# Side-chain replacements in a minibinder against a DUF4326 domain-containing protein

The target is a DUF4326 domain-containing protein.

Target sequence: MSDQNRTNRRRRERLQKAIHRAGFFQARDRACLLAQTFGADKELINAIREMEPIDRSATVTIAAVTEPVRLQLARSKGFNLQRHSIEANGLSAVNVARPSRYGNPVTEQDFLELQAIWKEMGRKPIEGPWQQHAVRCFDAWLGGEFAELGKPPTAAEIRRDLKGKNLACWCKPGDPCHADILLEIANGPDTANDIAGRRC

Starting minibinder: DDDDEDEELEEYIEEFIYLAGIAMRKIAREAERLLKKAKSRKSKAEIIRRAAEKLERVFRRMEDKLEEYEEELESQ

Predicted structure:
Amino acid sequence: MSDQNRTNRRRRERLQKAIHRAGFFQARDRACLLAQTFGADKELINAIREMEPIDRSATVTIAAVTEPVRLQLARSKGFNLQRHSIEANGLSAVNVARPSRYGNPVTEQDFLELQAIWKEMGRKPIEGPWQQHAVRCFDAWLGGEFAELGKPPTAAEIRRDLKGKNLACWCKPGDPCHADILLEIANGPDTANDIAGRRC
Amino acid sequence: DDDDEDEELEEYIEEFIYLAGIAMRKIAREAERLLKKAKSRKSKAEIIRRAAEKLERVFRRMEDKLEEYEEELESQ
């Protein structure tokens, strides 16, 4: 969404309405509260409070320029995902960690348990970090390979729910993560044929 | 060049079998979890039957992949 804006006036006006309806004034009020909480001076707080929605055309332009990113969830006291997401790049966030329908059905525990069985059978351990294999399993699952683990979301559902949004999971920055696959599908070229087929 | 392609194909098949193992492990663990909650013999039997069907499908898919691999080796 942030990177797929249309050129005609009606499309820009619809996107601006959607952004406006997504709570510009609510986000402004939350920004004021955040600034007060961190001790911003009164002049900064008043400047934020006096902000108006960006022109409908400018709102579309801003949304189209900002690229969604992966975020790391935290357990620390006071962590708020939407606040964290807005601070990062102004986009809202979706948690794609389990038990979300967009979560990776493969866990570290599954990997560890199978490795123990593999070792008992005298087999050499599978090379590479477990996260890489979990992401490859997630990709295969999206393509329909392991439907026994649950019905995967479709590319259309991924685009509908996740386009233009930051995606959060527990994975550390730099680790392979299923959220990267979801970001690519949600925000990439609108081709329905690309989920599993590009991997072969 | 052919050695590189064979090595990549072998790695692909080994990873698929590994992922199939993960799927079978998760099917078994879900069945164990459900059996702990089940109260009737009929309910337990149904849980076992459904798990067995899922395991058979994963196993058959694994066999199909191995057959595809063997055919690709013979076509060289």

Every structure and effect on binding here comes from computation, not experiment.

## F16E, I17M and R29K

In the binder's first helix, Phe16 rests against target Phe146, Ile17 against target Trp118, and Arg29 forms a salt bridge with target Glu113. With F16E, I17M and R29K, predicted affinity stays about the same, so the starting design is kept. The mutant cannot be placed reliably on the target, leaving this tolerance unexplained.

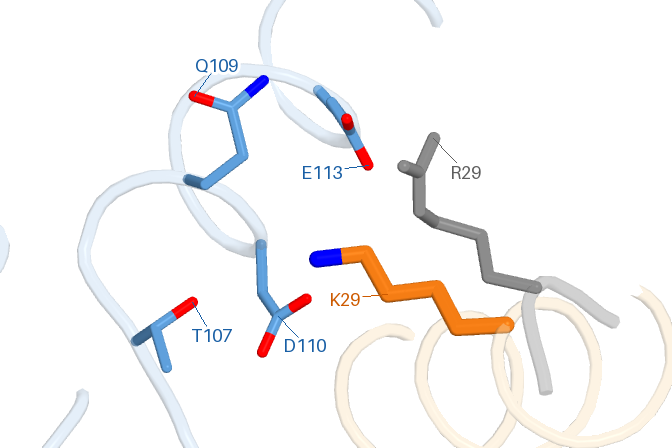
R29K overlaid on the earlier pose, with the old side chain gray, the new one orange, and target residues including Gln109 and Glu113 blue. These views use one predicted model apiece and draw its polar contacts as dashes; only those that persist from model to model count as bonds in the text.

## A20P and R29L

A20P replaces an alanine that grazes target Phe146, and R29L replaces the partner of target Glu113. Together they make a poorer predicted binder. The new contacts are uncertain, but proline may distort the helix, and leucine cannot form a salt bridge.

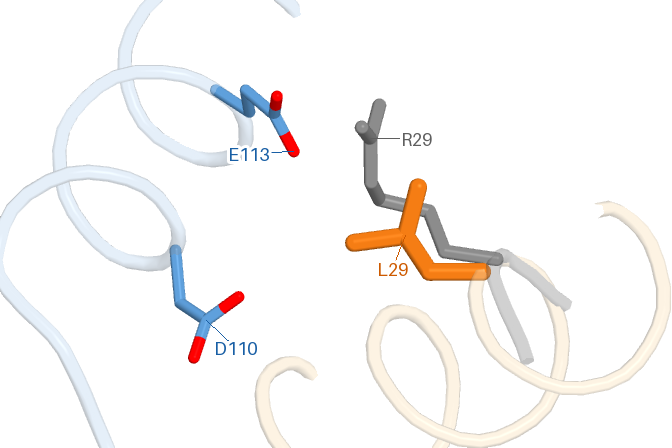
R29L overlaid on the earlier pose, with target Asp110 and Glu113.

## R29F and K54Q

R29F again changes the partner of target Glu113, while K54Q changes a second-helix lysine lying against target Glu148. The pair is predicted to disfavor binding. No dependable pose emerges, though removing positive charges beside acidic residues is a plausible cost.

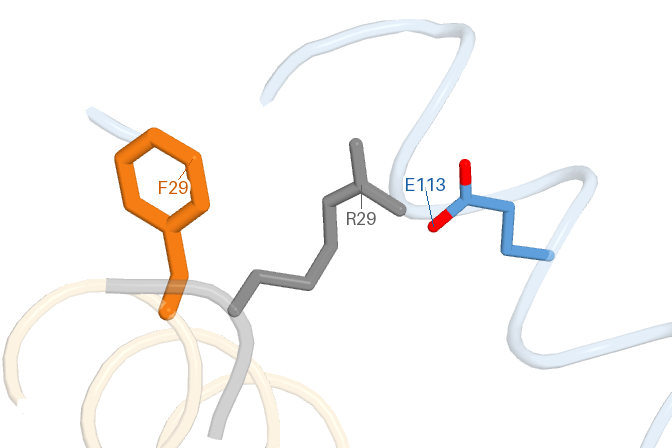
R29F with target Glu113.

## Y18V, I27L and K54F

Binder Tyr18 nestles among target Phe111, Leu114, Trp118 and Ile126, while binder Ile27 and Lys54 touch target Glu148. The Y18V, I27L and K54F mutant is expected to bind about as tightly as the starting design, which stays.

Val18 reaches only target Trp118 and Ile126, and Phe54 still meets target Glu148. The binder shifts, and new contacts, including its Arg29 against target Gln109, may offset the losses.

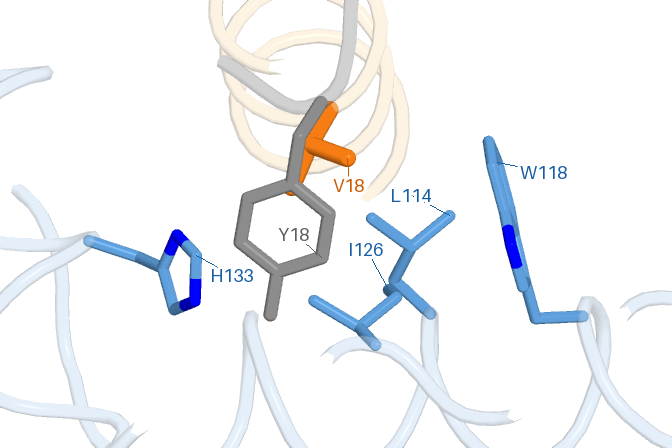
Y18V, with the old binder overlaid on the new pose beside target Leu114, Trp118 and Ile126.

## V58L and R61F

Binder Val58 touches target Glu148, and binder Arg61 pairs with that glutamate while hydrogen bonding to the backbone of target Glu145. V58L with R61F impairs modelled binding. The mutant's placement is unclear, but phenylalanine can supply neither polar interaction, which may account for the decline.

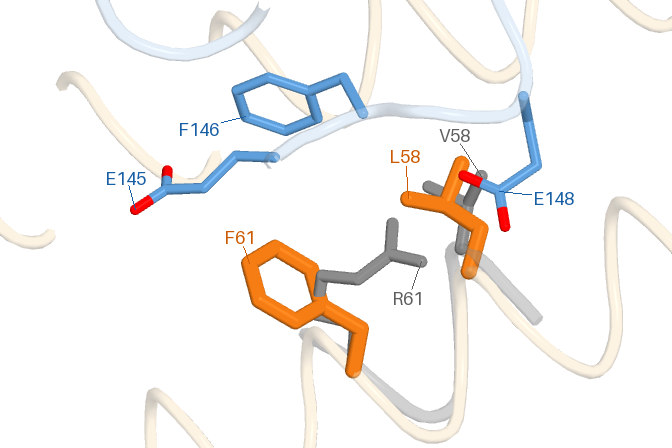
R61F and V58L with target Glu145, Phe146 and Glu148.

## E15I, L19H and K37S

Binder Glu15 hydrogen bonds to target His133 and pairs with target Arg136. Binder Leu19 lies against target Cys137 and Phe146, while binder Lys37 has no lasting partner. With E15I, L19H and K37S, predicted affinity goes down. Losing the glutamate's polar interactions could be responsible, though there is no reliable pose to check.

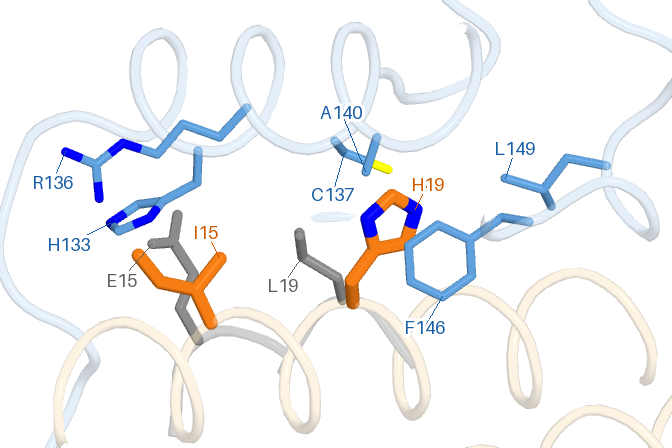
L19H and E15I overlaid on the earlier pose, with target His133, Arg136, Cys137 and Phe146.

## K54M and R61L

K54M and R61L replace basic side chains that both meet target Glu148. The mutant is computed to be a poorer binder than the starting design. Its contacts are unresolved, but the result again suggests that this acidic patch prefers arginine at binder position 61.

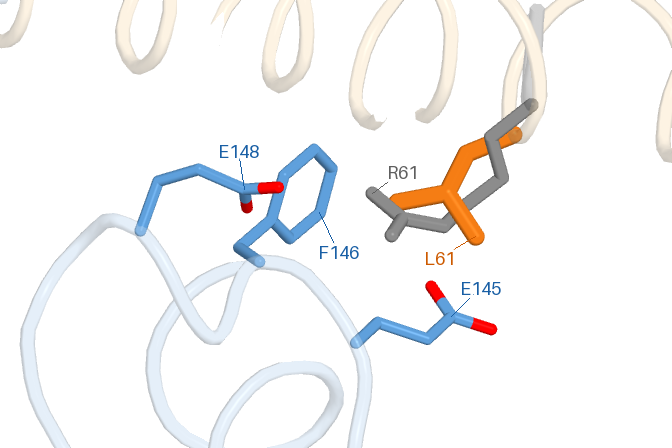
R61L with target Glu145, Phe146 and Glu148.

## Y18F, I22M and A23V

Binder Tyr18 occupies the hydrophobic patch around target Phe111 and Trp118. Binder Ile22 touches target Val106, Asp110 and Leu114, and binder Ala23 touches target Phe146 and Leu149. Y18F, I22M and A23V together are predicted to favor binding strongly, giving a new best design so far.

In a shifted pose, those contacts persist. Phe18 adds target Gln115 and His133, and Met22 adds target Phe111 and His133. Shedding a hydroxyl and extending nonpolar side chains probably improves the fit, although no single replacement can be credited.

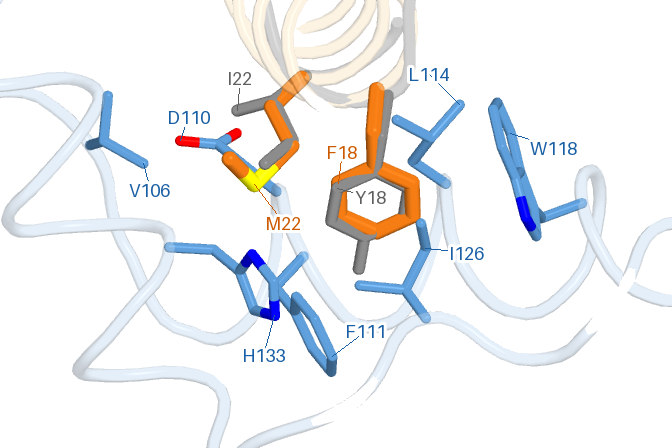
Y18F and I22M, with the old binder overlaid on the new pose beside target Phe111, Leu114, Trp118 and His133.

## E14Q, V23Y and E72S

Binder Glu14 now touches target Trp118 and pairs with target Arg123. Binder Val23 meets target Phe146 and Leu149, while binder Glu72 makes no regular contact. The E14Q, V23Y and E72S mutant is expected to bind far less tightly than the best design so far. Its pose is uncertain, but tyrosine may be too bulky here, and glutamine gives up the salt bridge.

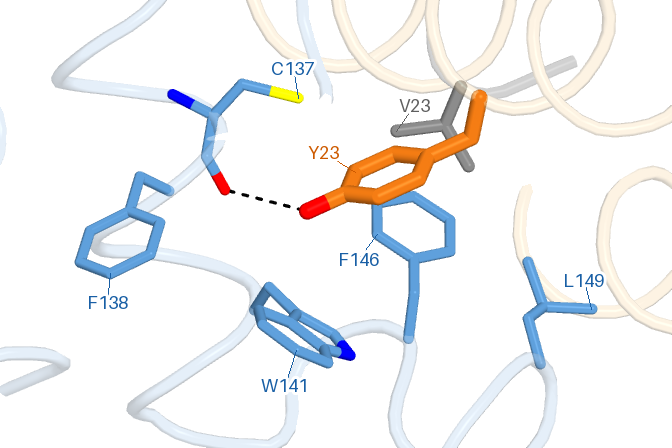
V23Y with target Trp141, Phe146 and Leu149.

## L19P and E72N

L19P replaces a leucine touching target His133, Arg136, Cys137 and Phe146, while E72N lies outside the regular interface. The pair hardly moves predicted binding and is not kept.

Pro19 only brushes the target, but the binder repositions, bringing its Ile13 against target Trp118 and its Met22 against target Ala134 and Cys137. That may compensate for a residue helices usually tolerate poorly.

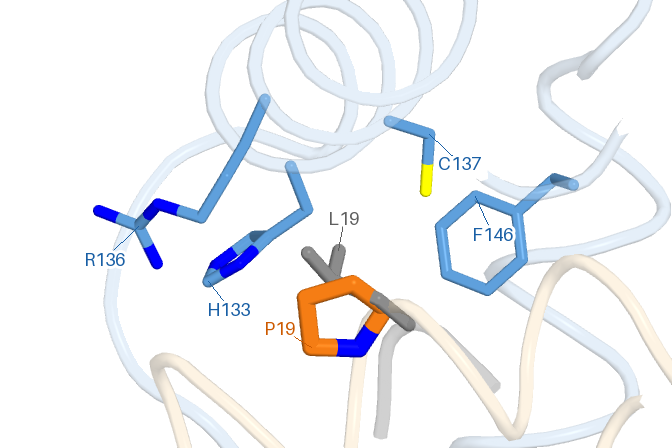
L19P with target His133, Arg136, Cys137 and Phe146.

## I27V and R29K

Binder Ile27 just reaches target Glu148, while binder Arg29 touches target Gln109 and pairs with target Glu113. With I27V and R29K, predicted affinity goes up, and both replacements are carried forward.

Lys29 preserves the salt bridge, and Val27 remains peripheral. The pose adjusts, gaining some contacts and losing others, so the contacts do not clearly explain the improvement.

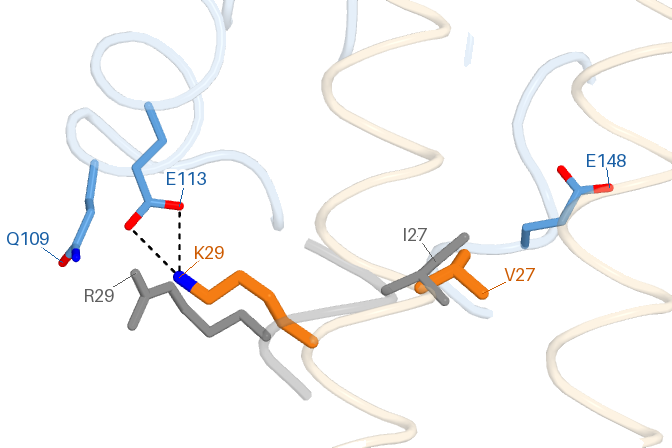
R29K and I27V with target Gln109, Glu113 and Glu148.

## F18Y and M22W

Binder Phe18 and Met22 both press against target Phe111 and Leu114. F18Y and M22W make a much poorer predicted binder than the best design so far. No trustworthy pose is available, but a restored hydroxyl beside a bulky indole may overcrowd this shared patch.

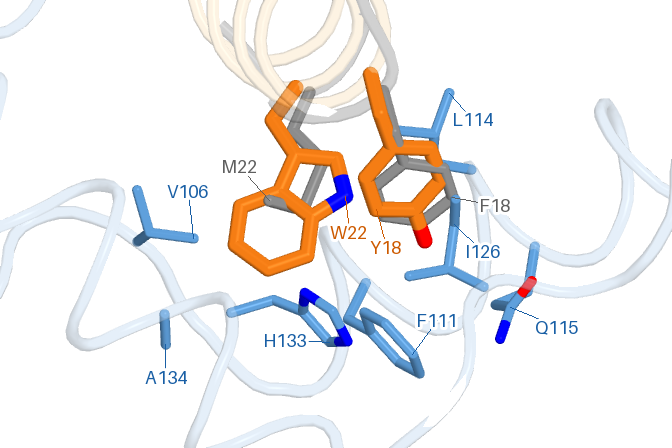
M22W and F18Y with target Val106, Phe111, Leu114 and His133.

## E14Y, R57I and K65Y

Binder Glu14, Arg57 and Lys65 form salt bridges with target Arg123, Glu148 and Glu145, respectively. E14Y, R57I and K65Y are predicted to disfavor binding.

Tyr14 hydrogen bonds to target Trp118 and the backbone of target Lys124, Ile57 touches target Glu148, and Tyr65 finds no stable partner. The new interactions apparently fail to repay the lost charge pairs.

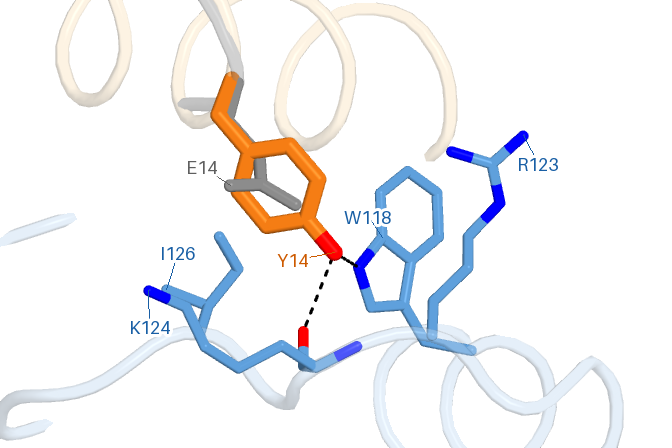
E14Y, with the old binder overlaid on the new pose beside target Trp118, Arg123 and Lys124.

## I17L, L19H and R25N

Binder Ile17 touches target Trp118, and binder Leu19 meets target His133, Arg136, Cys137 and Phe146. Binder Arg25 pairs with target Glu113 and lies along target Leu114 and Ile117. The I17L, L19H and R25N mutant is expected to bind more tightly and becomes the best design so far.

Leu17 only skims the tryptophan, but His19 hydrogen bonds to target His133 while retaining much of leucine's packing. Asn25 hydrogen bonds to target Glu113, as binder Glu14 now does to target Trp118. These bonds may underlie the gain. L19H also appears in the weaker mutant containing E15I, so a group's outcome says little about each member.

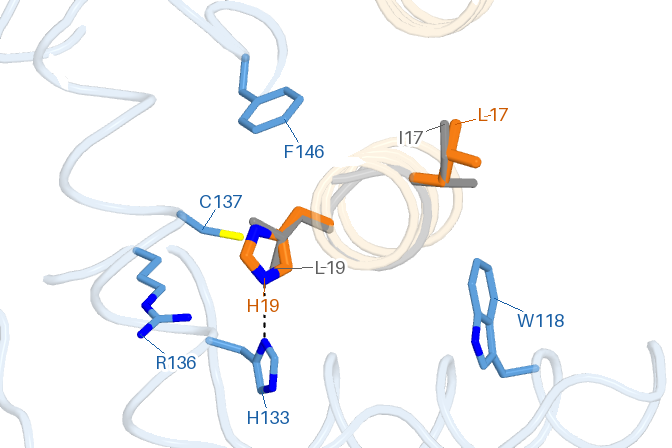
L19H and I17L, with the old binder overlaid on the new pose beside target Trp118, His133 and Phe146.

## E14M, M22I and K26R

Binder Glu14 engages target Trp118 and Arg123, and binder Met22 touches target Val106, Asp110, Phe111 and Leu114. Binder Lys26 pairs with target Asp110 and hydrogen bonds to the backbone of target Pro105. E14M, M22I and K26R leave modelled binding about level and are not kept.

Arg26 reproduces lysine's interactions, Met14 keeps only the tryptophan packing, and Ile22 loses target Val106 and Phe111. Why these losses cost so little is unclear.

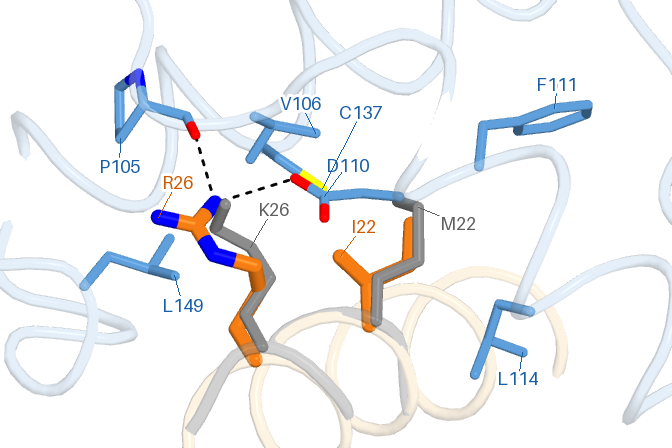
M22I and K26R with target Pro105, Asp110, Phe111 and Leu114.

## E15W and F18H

Binder Glu15 pairs with target Arg136, and binder Phe18 sits among target Phe111, Leu114, Gln115, Trp118 and Ile126. With E15W and F18H, predicted affinity falls sharply.

Trp15 lies against target Arg136, Cys137 and Ala140 without the salt bridge. His18 hydrogen bonds to target Gln115, but places a polar ring among hydrophobic neighbors. Both changes may contribute, as may the hydrogen bonds that binder Glu14 and His19 lose as the pose moves.

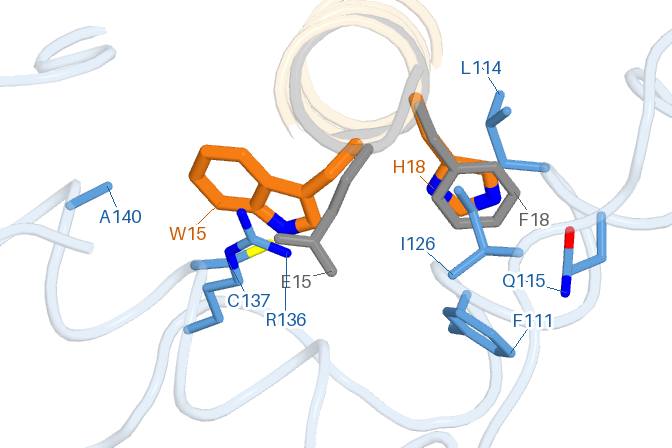
F18H and E15W with target Phe111, Gln115, Arg136 and Cys137.

## A20P, N25V and E72R

Binder Ala20 rests on target Phe146, binder Asn25 hydrogen bonds to target Glu113, and binder Glu72 has no consistent partner. A20P, N25V and E72R make a far poorer predicted binder than the best design so far.

Pro20 loses its contact, Val25 touches target Glu113 and Leu114 without hydrogen bonding, and Arg72 stays unengaged. Proline may disturb the helix, which would fit the earlier A20P mutant too.

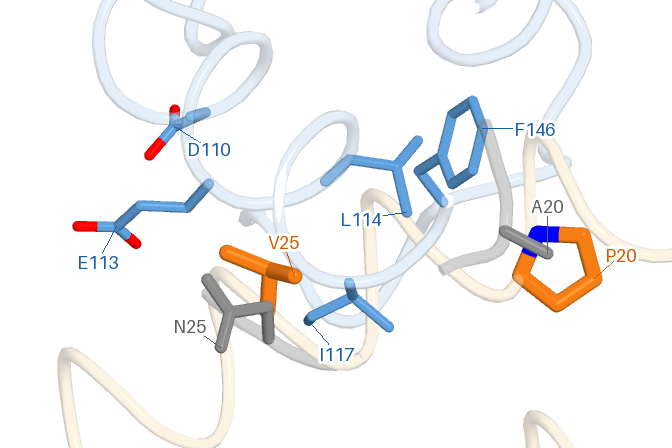
N25V and A20P with target Glu113, Leu114 and Phe146.

## The final design and what this target wants

The best design overall carries I17L, Y18F, L19H, I22M, A23V, R25N, I27V and R29K. Its interface is confidently modelled, and its predicted binding is far better than the starting design's.

Final sequence: DDDDEDEELEEYIEEFLFHAGMVMNKVAKEAERLLKKAKSRKSKAEIIRRAAEKLERVFRRMEDKLEEYEEELESQ

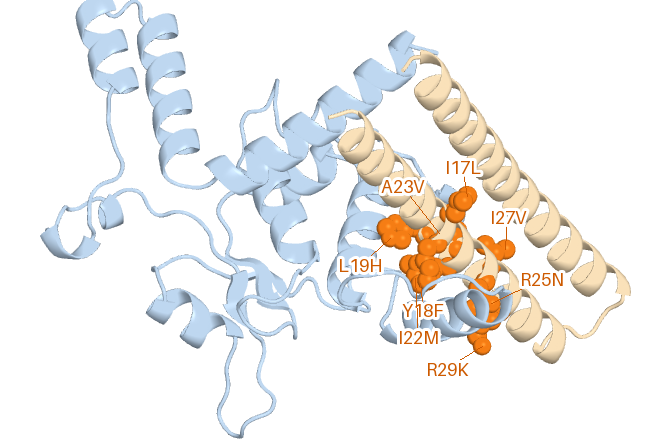
The final complex, with the target pale blue, the binder pale orange and side chains that differ from the start as orange spheres.

Because every mutant combines replacements, preferences at single positions remain inferences. The predictions favor a nonpolar center on the binder's first helix: Phe18 and Met22 against target Phe111 and Leu114, and compact Ala20 and Val23 against target Phe146. Histidine at binder position 19 can both pack and hydrogen bond to target His133.

Around this center, the predictions favor complementary polar groups. Binder Glu14 and Glu15 face target Arg123 and Arg136, a basic residue at binder position 26 meets target Asp110, and binder Asn25 and Lys29 engage target Glu113. On the binder's second helix, Arg57 and Arg61 pair with target Glu148.

The predictions argue against large aromatics at binder positions 22 and 23, polar rings at 18, proline at 20, and hydrophobic replacements for the charges at 15, 29, 57 and 61.